Learning what a bacterial SMI1/KNR4 protein asks of an antibody, one mutation at a time

The target is an SMI1/KNR4 family protein from Eubacteriales, and the sequence used here may be only one domain of it. The binder is an antibody Fv, made of a heavy-chain variable domain (HC) and a light-chain variable domain (LC). Residues are numbered sequentially along each chain as shown, so the numbers can differ from standard antibody schemes.

Target sequence: MKWLCCNTITKEIIEKVETDLSIIFPEDFIRIIEKCDRGYPIPNKIEIDGQEEILNNLVSFLEDEESYILRIMRETEFFPSSKLIPVAEDPFGNYYCYLLKDKAFKIVFWNHEDITKLKFVCNSFEELLSMLHE

The site on the target is built from helix, strand and loop residues. It mixes acidic side chains (E52, E66, E75, E77, E89, E113) with greasy or aromatic ones (L4, Y40, I54, I72, P91, F92, Y95, W110, I115), and a few polar or basic residues such as N44, K45, N56, R71 and H112 lie among them.

Starting design, HC then LC: VH: EVQLVESGGGLVQPGGSLRLSCAASGYTFTFYPLHWVRQAPGKGLEWIGGIAPGYSQTIFSPKFKGRFTISADTSKNTAYLQMNSLRAEDTAVYYCARAGSFGKFDYWGQGTLVTVSS VL: DIQMTQSPSSLSASVGDRVTITCRASSSIYSYSVHWYQQKPGKAPKLLIYSTSTLQSGVPSRFSGSRSGTDFTLTISSLQPEDFATYYCQQFSSGWTFGQGTKVEIK

Folding the sequences together gives this model.
């Protein structure tokens, strides 16, 4: 797997977000985000419920990025009410999110054109990345 | 700096076809979708459709599906709007626009005029 | 199809006035799915506000956006001579549909 246009960030930046949300991100996510904040993966195609989708880029923990995680959450009202925390976006305004349920961090796909139907994707960030193909 | 330049507009007779081009520069072409929007003289903006470059998938306004197609050539950083069976009401300035996060159209070209007349 | 109905169709105002333009969605749409554009004669549209209320970089702070129910509002707190233009809302909750536009004329 190859990554383009990554930001390298510190754990302190991630920990600030964890404190603000009162959560601890899974370690597999932290390891990637530290080195590839807002990164663009290659390959980036993924199959969800028999349909081809795109994972365009990871969210950013940097306030000045358009994909800044807290801006997305505020502007979508993902958290705390919906218990959604975005981890990646597609090209068309949809998000791959952690869904916080029973202390688990499962990954769902949120479609802005049908916000009532979350699609289950996988059980971890590492699994999400393993699903990407050419 | 991000730039989008439309070309290929002109005079065409009813029933004819025309292909418009949108040449993109100043950013990574495959990272952002491109959309086509038109504006008839004295009228408002009308969304046509969009494409994520490098993918076979497009999205269209139901009004234009079937007559218009959108494609892209990633080796040329260029998107295309193919318009078929043109009618007088297709007379408009045609813009291309880049979509950013949240589906916003953050950069636009200057437009190219299409006139459909006998 | 979701229709966005703008009001008023046109208005005249003096420099310094507060101007309010409203777009009403024909059905319930996602709260953060409306963008606002300014278009001056002979020019391409320019993004002002995205996600209902977020100001685009480089846009003056006199512009703001808000929502109440299905009504989305663009406000210019103190109209300037350069604000003479046509303003469009756009929803992206189902496709990318524009309102019909509001022409702002300065007295």
């Amino acid at each position: 797997m190859k990554w383009l246009c990554c930001n390298t960030i510190t754990k302190e930046i991630i920990e600030k977000v964890e404190t603000d949300l009162s959560i601890i991100f899974p370690e597999d996510f932290i390891r990637i985000i530290e080195k590839c904040d807002r990164g663009y993966p290659i390959p980036n195609k993924i199959e969800i419920d028999g349909q081809e989708e795109i994972l365009n880029n990871l969210v950013s923990f940097l306030e000045d990025e358009e994909s800044y995680i807290l801006r997305i959450m505020r502007e979508t009202e993902f958290f705390p009410s919906s218990k959604l925390i975005p981890v990646a976006e597609d090209p068309f305004g949809n998000y791959y999110c952690y869904l916080l349920k029973d202390k688990a961090f499962k990954i769902v796909f949120w479609n802005h054109e049908d916000i009532t139907k979350l699609k289950f994707v996988c059980n971890s960030f590492e699994e999400l990345l393993s699903m990407l193909h050419e | 700096e991000v730039q989008l330049v439309e070309s290929g507009g002109g005079l065409v007779q009813p029933g004819g076809s025309l292909r418009l081009s949108c040449a993109a520069s100043g950013y990574t072409f495959t990272f952002y979708p491109l959309h086509w929007v038109r504006q008839a003289p004295g009228k408002g903006l009308e969304w046509i459709g969009g494409i994520a470059p490098g993918y076979s998938q497009t999205i269209f306004s139901p009004k234009f599906k079937g007559r218009f197609t959108i494609s892209a050539d990633t080796s040329k950083n260029t998107a295309y709007l193919q318009m078929n069976s043109l009618r007088a009401e297709d007379t408009a300035v045609y813009y291309c626009a880049r979509a950013g996060s949240f589906g916003k159209f953050d950069y636009w070209g200057q437009g190219t005029l299409v006139t459909v007349s006998s | 199809d979701i229709q966005m109905t703008q009001s008023p169709s046109s208005l005249s105002a003096s420099v310094g006035d507060r101007v309010t333009i409203t777009c009403r969605a024909s059905s319930s749409i996602y709260s953060y799915s409306v963008h606002w554009y300014q278009q001056k004669p002979g020019k391409a549209p320019k993004l002002l506000i995205y996600s209902t209320s977020t100001l685009q970089s480089g846009v003056p702070s006199r512009f703001s956006g808000s929502r109440s129910g299905t009504d989305f509002t663009l406000t210019i707190s103190s109209l300037q001579p350069e604000d003479f233009a046509t303003y469009y809302c756009q929803q992206f909750s189902s496709g990318w549909t524009f309102g019909q536009g509001t022409k702002v004329e300065i007295k």

In the starting model, HC covers L4, Y40, P91 and F92 of the target, while LC sits over E75, T76, E77 and H112. Each trial below changes the best design so far, called the baseline. All structures and effects here are computed by a prediction model, not measured, and real binding may differ.

Problem, trial 1: Is HC Y32W/I59E harmful or helpful to the complex with the target?

Solution: Harmful, and by a wide margin in the prediction; the baseline stays. In the baseline, Y32 in CDR-H1 only grazes target Y40, while I59 in CDR-H2 rests against target F92. With both mutations, the model cannot place W32 or E59 reliably. A likely reason is that E59 puts a charge where a greasy side chain met an aromatic ring, but the trial does not separate the two mutations.

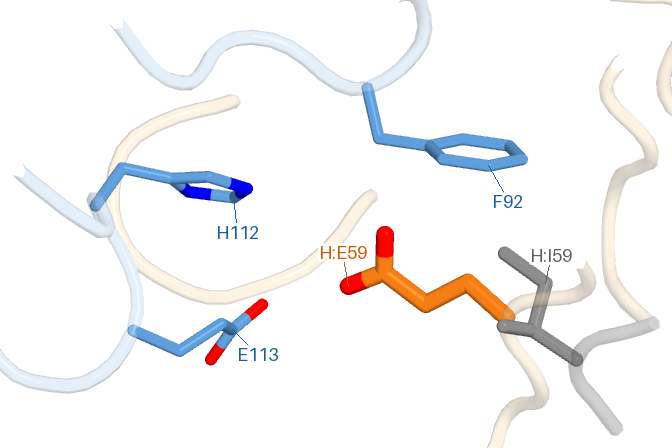
Close-up of HC I59E, with the old side chain in gray, the new one in orange and target residues F92, H112 and E113 in blue. Here and below, any dashes link polar atoms that lie close in one sampled model; the discussion ignores those that don't recur across predictions.

Problem, trial 2: If you have time, could you check for me whether HC F31W/F102I gives the target a stronger partner than the running best?

Solution: No, a much weaker one is predicted, and the baseline is kept. F31 in CDR-H1 lies against target L4, C5 and Y40, and its backbone hydrogen-bonds to N56. F102 in CDR-H3 covers I72. Neither W31 nor I102 gets a trustworthy position in the new model. The larger W31 may not fit its spot, though the loss of the ring at 102 could matter as much.

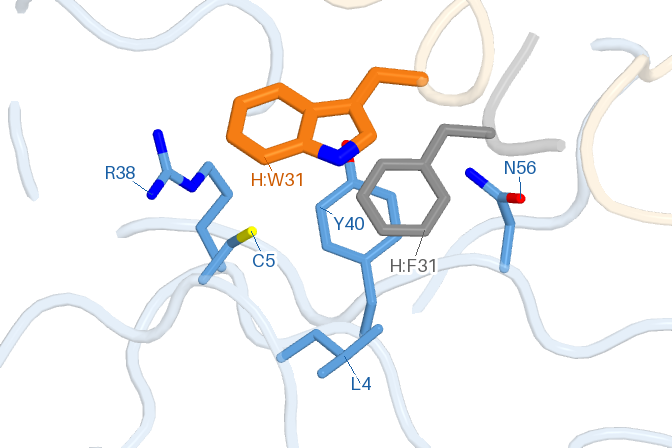
Close-up of HC F31W, with target residues L4, C5, R38, Y40 and N56.

Problem, trial 3: How would you describe the impact of HC S101A on binding?

Solution: Negligible, most likely, as far as the model can tell, so the baseline does not change. S101 in CDR-H3 touches target E66 and hydrogen-bonds to E89. A101 still touches E66 but has no hydroxyl, so the bond to E89 goes. On the light chain, Y30 also loses its contacts with T76. The inference is that this hydrogen bond adds little here.

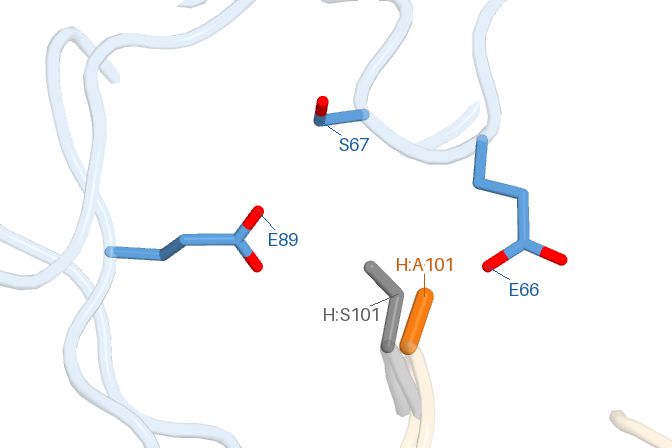
Close-up of HC S101A, with target residues E66, S67 and E89.

Problem, trial 4: Is HC F31T harmful or helpful to the complex with the target?

Solution: Neither; it is predicted to be roughly neutral, and the baseline stands. The baseline F31 touches L4, C5 and Y40, with a backbone hydrogen bond to N56. The smaller T31 keeps only Y40, to which its backbone now hydrogen-bonds. Nearby, HC Y55 gains a hydrogen bond to the backbone of target P41 and HC Q57 reaches I54, while LC Y30 lets go of T76. These new contacts may offset the lost aromatic surface.

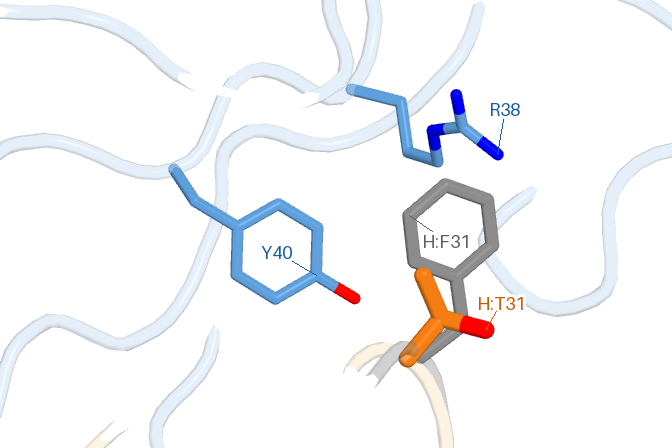
Close-up of HC F31T, with the old binder laid onto the new pose and target residues R38 and Y40 drawn.

Problem, trial 5: If you have time, could you check for me whether LC T54S gives the target a stronger partner than the running best?

Solution: Yes, a stronger partner is predicted, and LC S54 joins the baseline. T54 in CDR-L2 hydrogen-bonds to target E75, and S54 does the same. Serine keeps the hydroxyl and drops a methyl group. The listed contacts are the same before and after, so they do not explain the gain.

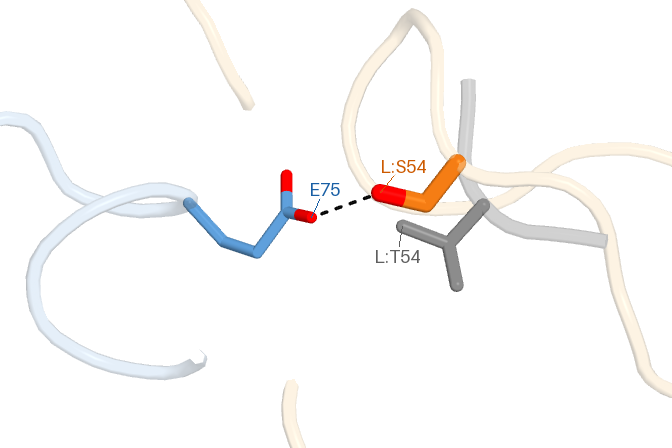
Close-up of LC T54S, with target residue E75.

Problem, trial 6: How would you describe the impact of HC A99L/S101T on binding?

Solution: Positive, most likely, according to the model, and both mutations enter the baseline. A99 in CDR-H3 has no lasting contact with the target, whereas L99 lies against F92. S101 touches E66, and T101 makes only light contact with E66, S67 and E89. HC Y55 also trades its hydrogen bond with N44 for one to the backbone of E52, and HC A52 loses P91. The new greasy contact between L99 and F92 is a plausible source of the gain, but the two mutations came together and neither can be given the credit.

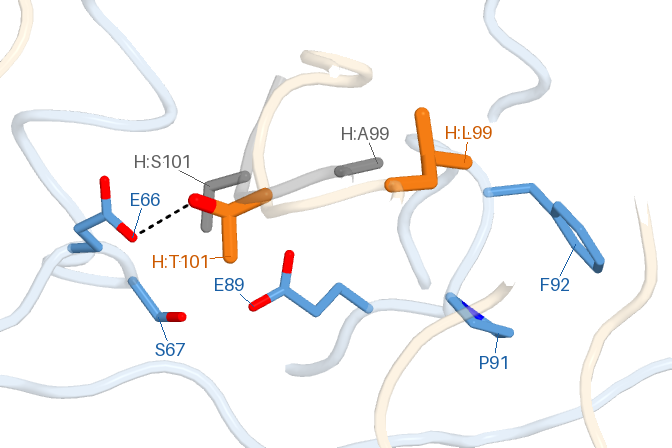
Close-up of HC S101T and HC A99L, with target residues E66, S67, E89, P91 and F92.

Problem, trial 7: Is HC T30I harmful or helpful to the complex with the target?

Solution: Neither; the prediction is roughly neutral, and the baseline is unchanged. T30 in CDR-H1 sits at the edge of the interface and only brushes N56, and I30 does likewise. HC Y55 moves its hydrogen bond from the backbone of E52 back to N44. A side chain with so little contact probably has little to gain or lose.

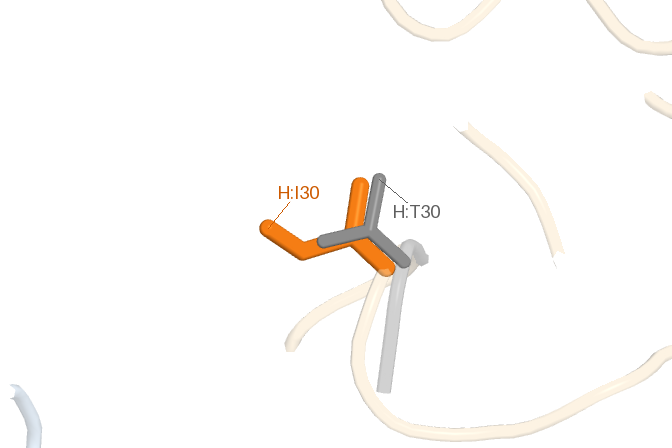
Close-up of HC T30I, where no target residue is close enough to be drawn.

Problem, trial 8: If you have time, could you check for me whether HC P33G/S56D gives the target a stronger partner than the running best?

Solution: No, a far weaker one is predicted, so the baseline remains. P33 in CDR-H1 rests on target P91 and F92, and G33, with no side chain, just grazes P91. S56 in CDR-H2 brushes E52, and D56 has no lasting contact. HC A52 regains P91 and HC Y55 returns to N44, yet the design still falls. Losing the greasy surface of P33 is a likely cause, although S56D may contribute.

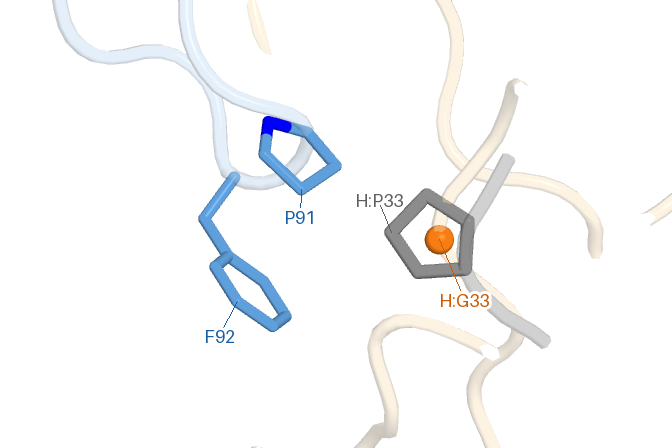
Close-up of HC P33G, with target residues P91 and F92.

Problem, trial 9: How would you describe the impact of HC Y55R on binding?

Solution: Negative, most likely, and strongly so in the prediction; the baseline holds. Y55 in CDR-H2 touches E52, E53 and I54 and hydrogen-bonds to the backbone of E52 and E53. R55 loses those bonds and lies against K45 and I54 instead. Placing arginine beside K45 brings two positive charges together, which probably hurts. New LC contacts with H112 and E77 do not make up for it.

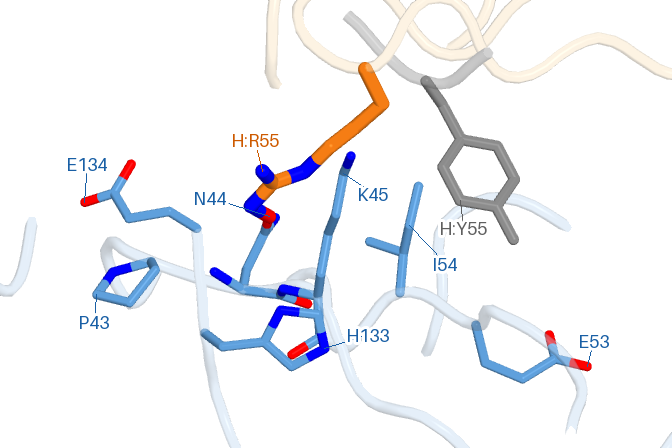
Close-up of HC Y55R, with target residues P43, N44, K45, E53, I54, H133 and E134.

Problem, trial 10: Is HC Y32K harmful or helpful to the complex with the target?

Solution: Harmful, by the model's estimate, and the baseline carries on as it was. Y32 in CDR-H1 only skims Y40, while K32 forms a salt bridge with E66. HC A52 picks up P91 as well. On paper these are gains, so the contacts do not explain the result; they show that an added salt bridge need not bring a better prediction.

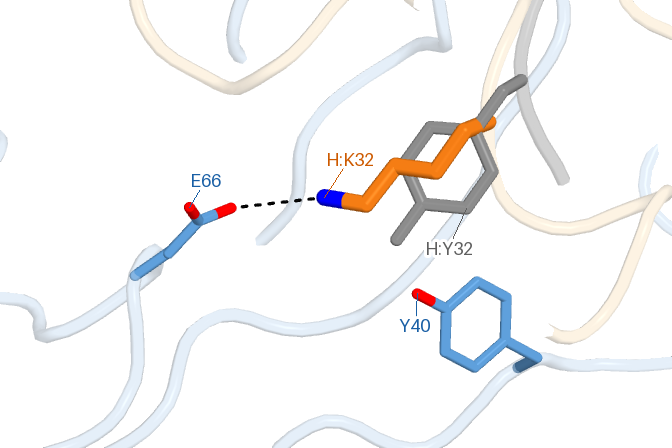
Close-up of HC Y32K, with target residues Y40 and E66.

Problem, trial 11: If you have time, could you check for me whether HC F31W/F102H gives the target a stronger partner than the running best?

Solution: No, a much weaker one is expected, and the baseline stays put. F31 again covers L4, C5 and Y40, with its backbone bonded to N56, and F102 lies over R71, I72 and E75. The model finds no dependable position for W31 or H102. W31 is common to this trial and trial 2, so its bulk is a reasonable suspect, but it has never been tested without a change at 102.

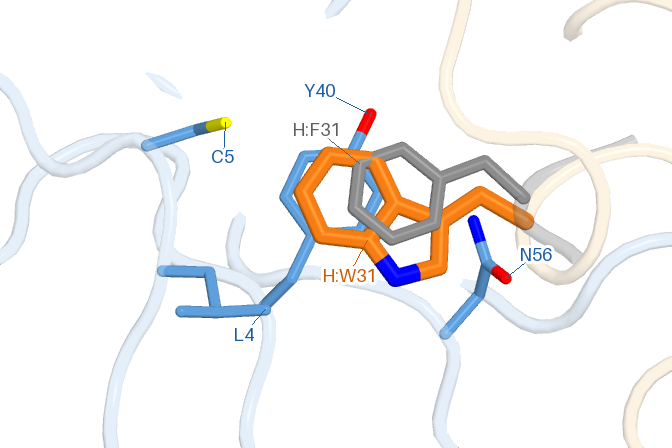
Close-up of HC F31W, with target residues L4, C5, Y40 and N56.

Problem, trial 12: How would you describe the impact of HC P33W on binding?

Solution: Negative, most likely, with a large predicted loss; the baseline is retained. P33 sits snugly on P91 and F92. W33 is also greasy, but the model cannot settle it in place. Here the mutation is alone, so the loss belongs to it, and the likely reason is that tryptophan is too large for the space proline fills.

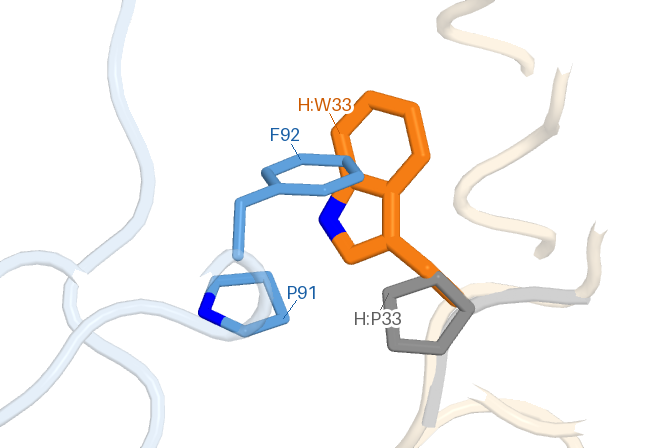
Close-up of HC P33W, with the variant laid onto the earlier design's pose and target residues P91 and F92 drawn.

Problem, trial 13: Is LC Y32E harmful or helpful to the complex with the target?

Solution: Harmful, and heavily so in the prediction, so the baseline does not move. Y32 in CDR-L1 spreads over E75, T76 and E77, while E32 keeps only T76. A negative charge next to two target glutamates is probably repelled. HC Y55 and A52 regain N44 and P91, without rescuing the design.

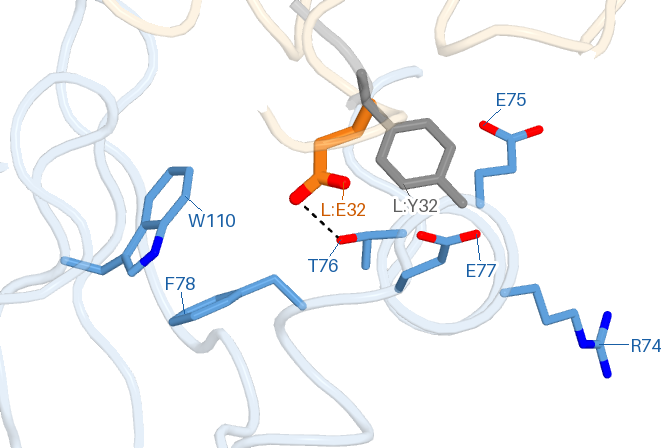
Close-up of LC Y32E, with target residues R74, E75, T76, E77, F78 and W110.

Problem, trial 14: If you have time, could you check for me whether HC L99F gives the target a stronger partner than the running best?

Solution: No, a weaker one is predicted, and L99 remains in the baseline. L99 in CDR-H3 lies against F92, and F99 touches both P91 and F92. Across the interface, however, LC Y30 loses T76 and W110. The larger ring may cost more elsewhere than it earns locally.

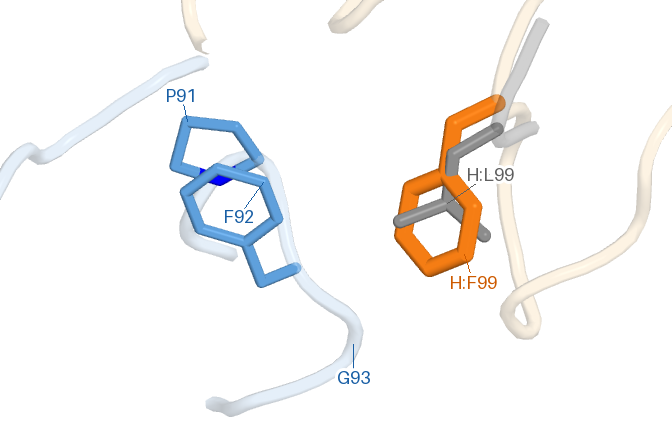
Close-up of HC L99F, with target residues P91, F92 and G93.

Problem, trial 15: How would you describe the impact of LC Y32F on binding?

Solution: Positive, most likely, in the model's view, and LC F32 joins the baseline. Y32 touches E75, T76 and E77. F32 keeps E75 and T76, leaves E77, and reaches W110 and H112. LC Y30 gives up T76 and W110, while HC T101 gains a hydrogen bond to E89. Without its hydroxyl, the ring is less polar and probably better suited to aromatic W110.

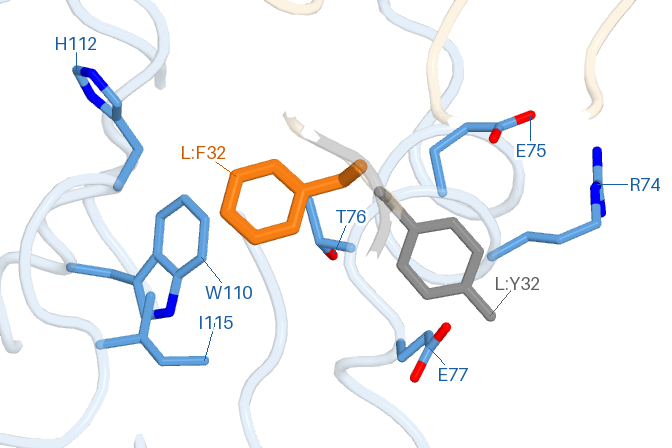
Close-up of LC Y32F, with target residues R74, E75, T76, E77, W110, H112 and I115.

Problem, trial 16: Is LC S31L harmful or helpful to the complex with the target?

Solution: Harmful, the model predicts, and the baseline keeps S31. S31 in CDR-L1 only brushes E77, and L31 finds no lasting contact at all. Its neighbour F32 moves off W110 and onto E77. A greasy side chain beside an acidic residue likely has little to gain there.

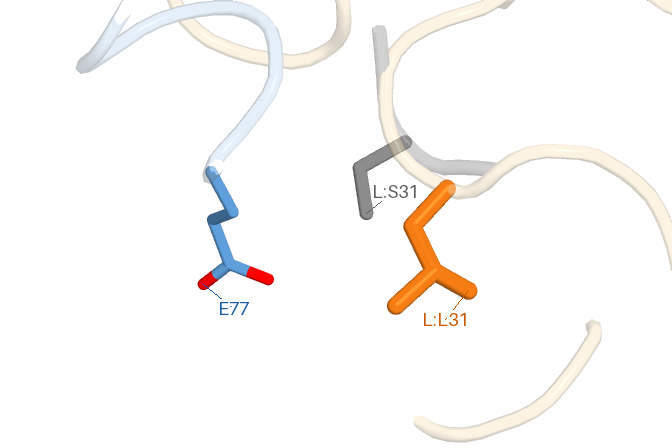
Close-up of LC S31L, with target residue E77.

The best design is therefore the baseline left by trial 15. It carries HC A99L/S101T and LC Y32F/T54S, and it is predicted to bind far better than the start.

Final design, HC then LC: VH: EVQLVESGGGLVQPGGSLRLSCAASGYTFTFYPLHWVRQAPGKGLEWIGGIAPGYSQTIFSPKFKGRFTISADTSKNTAYLQMNSLRAEDTAVYYCARLGTFGKFDYWGQGTLVTVSS VL: DIQMTQSPSSLSASVGDRVTITCRASSSIYSFSVHWYQQKPGKAPKLLIYSTSSLQSGVPSRFSGSRSGTDFTLTISSLQPEDFATYYCQQFSSGWTFGQGTKVEIK

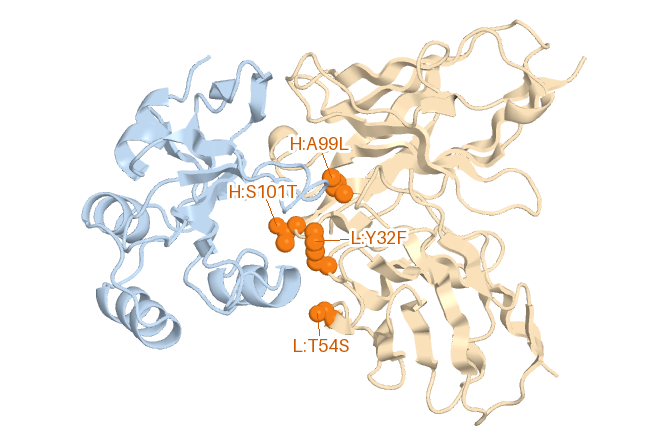
The whole final complex, with the target in pale blue, the binder in pale orange and the side chains that differ from the start as orange spheres.

What does this target want from a binder? The predictions favor a compact, greasy HC surface over P91 and F92. At HC 33, proline does well; tryptophan alone fails badly, and glycine fails in company with S56D. At HC 99, leucine is preferred to phenylalanine, and its advantage over alanine is likely but was seen only alongside S101T. HC I59 also meets F92, where a glutamate looks unwise, though that test included Y32W.

At HC 55, tyrosine is favored and arginine, which ends up near K45, is to be avoided. HC 31 tolerates threonine as well as phenylalanine, while tryptophan is suspect. HC F102 covers R71, I72 and E75 and is best left alone, since both replacements failed, each time together with F31W. HC 101 is forgiving: alanine is neutral there, and threonine appears in the best design.

On LC, position 32 wants an aromatic, uncharged side chain, with phenylalanine ahead of tyrosine and glutamate strongly disfavored near E75 and E77. LC 54 wants a small hydroxyl side chain facing E75, with serine ahead of threonine. LC 31 is better as serine than leucine.

More broadly, the predictions advise against acidic side chains near the target's glutamates and against oversized ones where the fit is already close. They also caution against judging a mutation by its new contacts alone, as HC Y32K shows.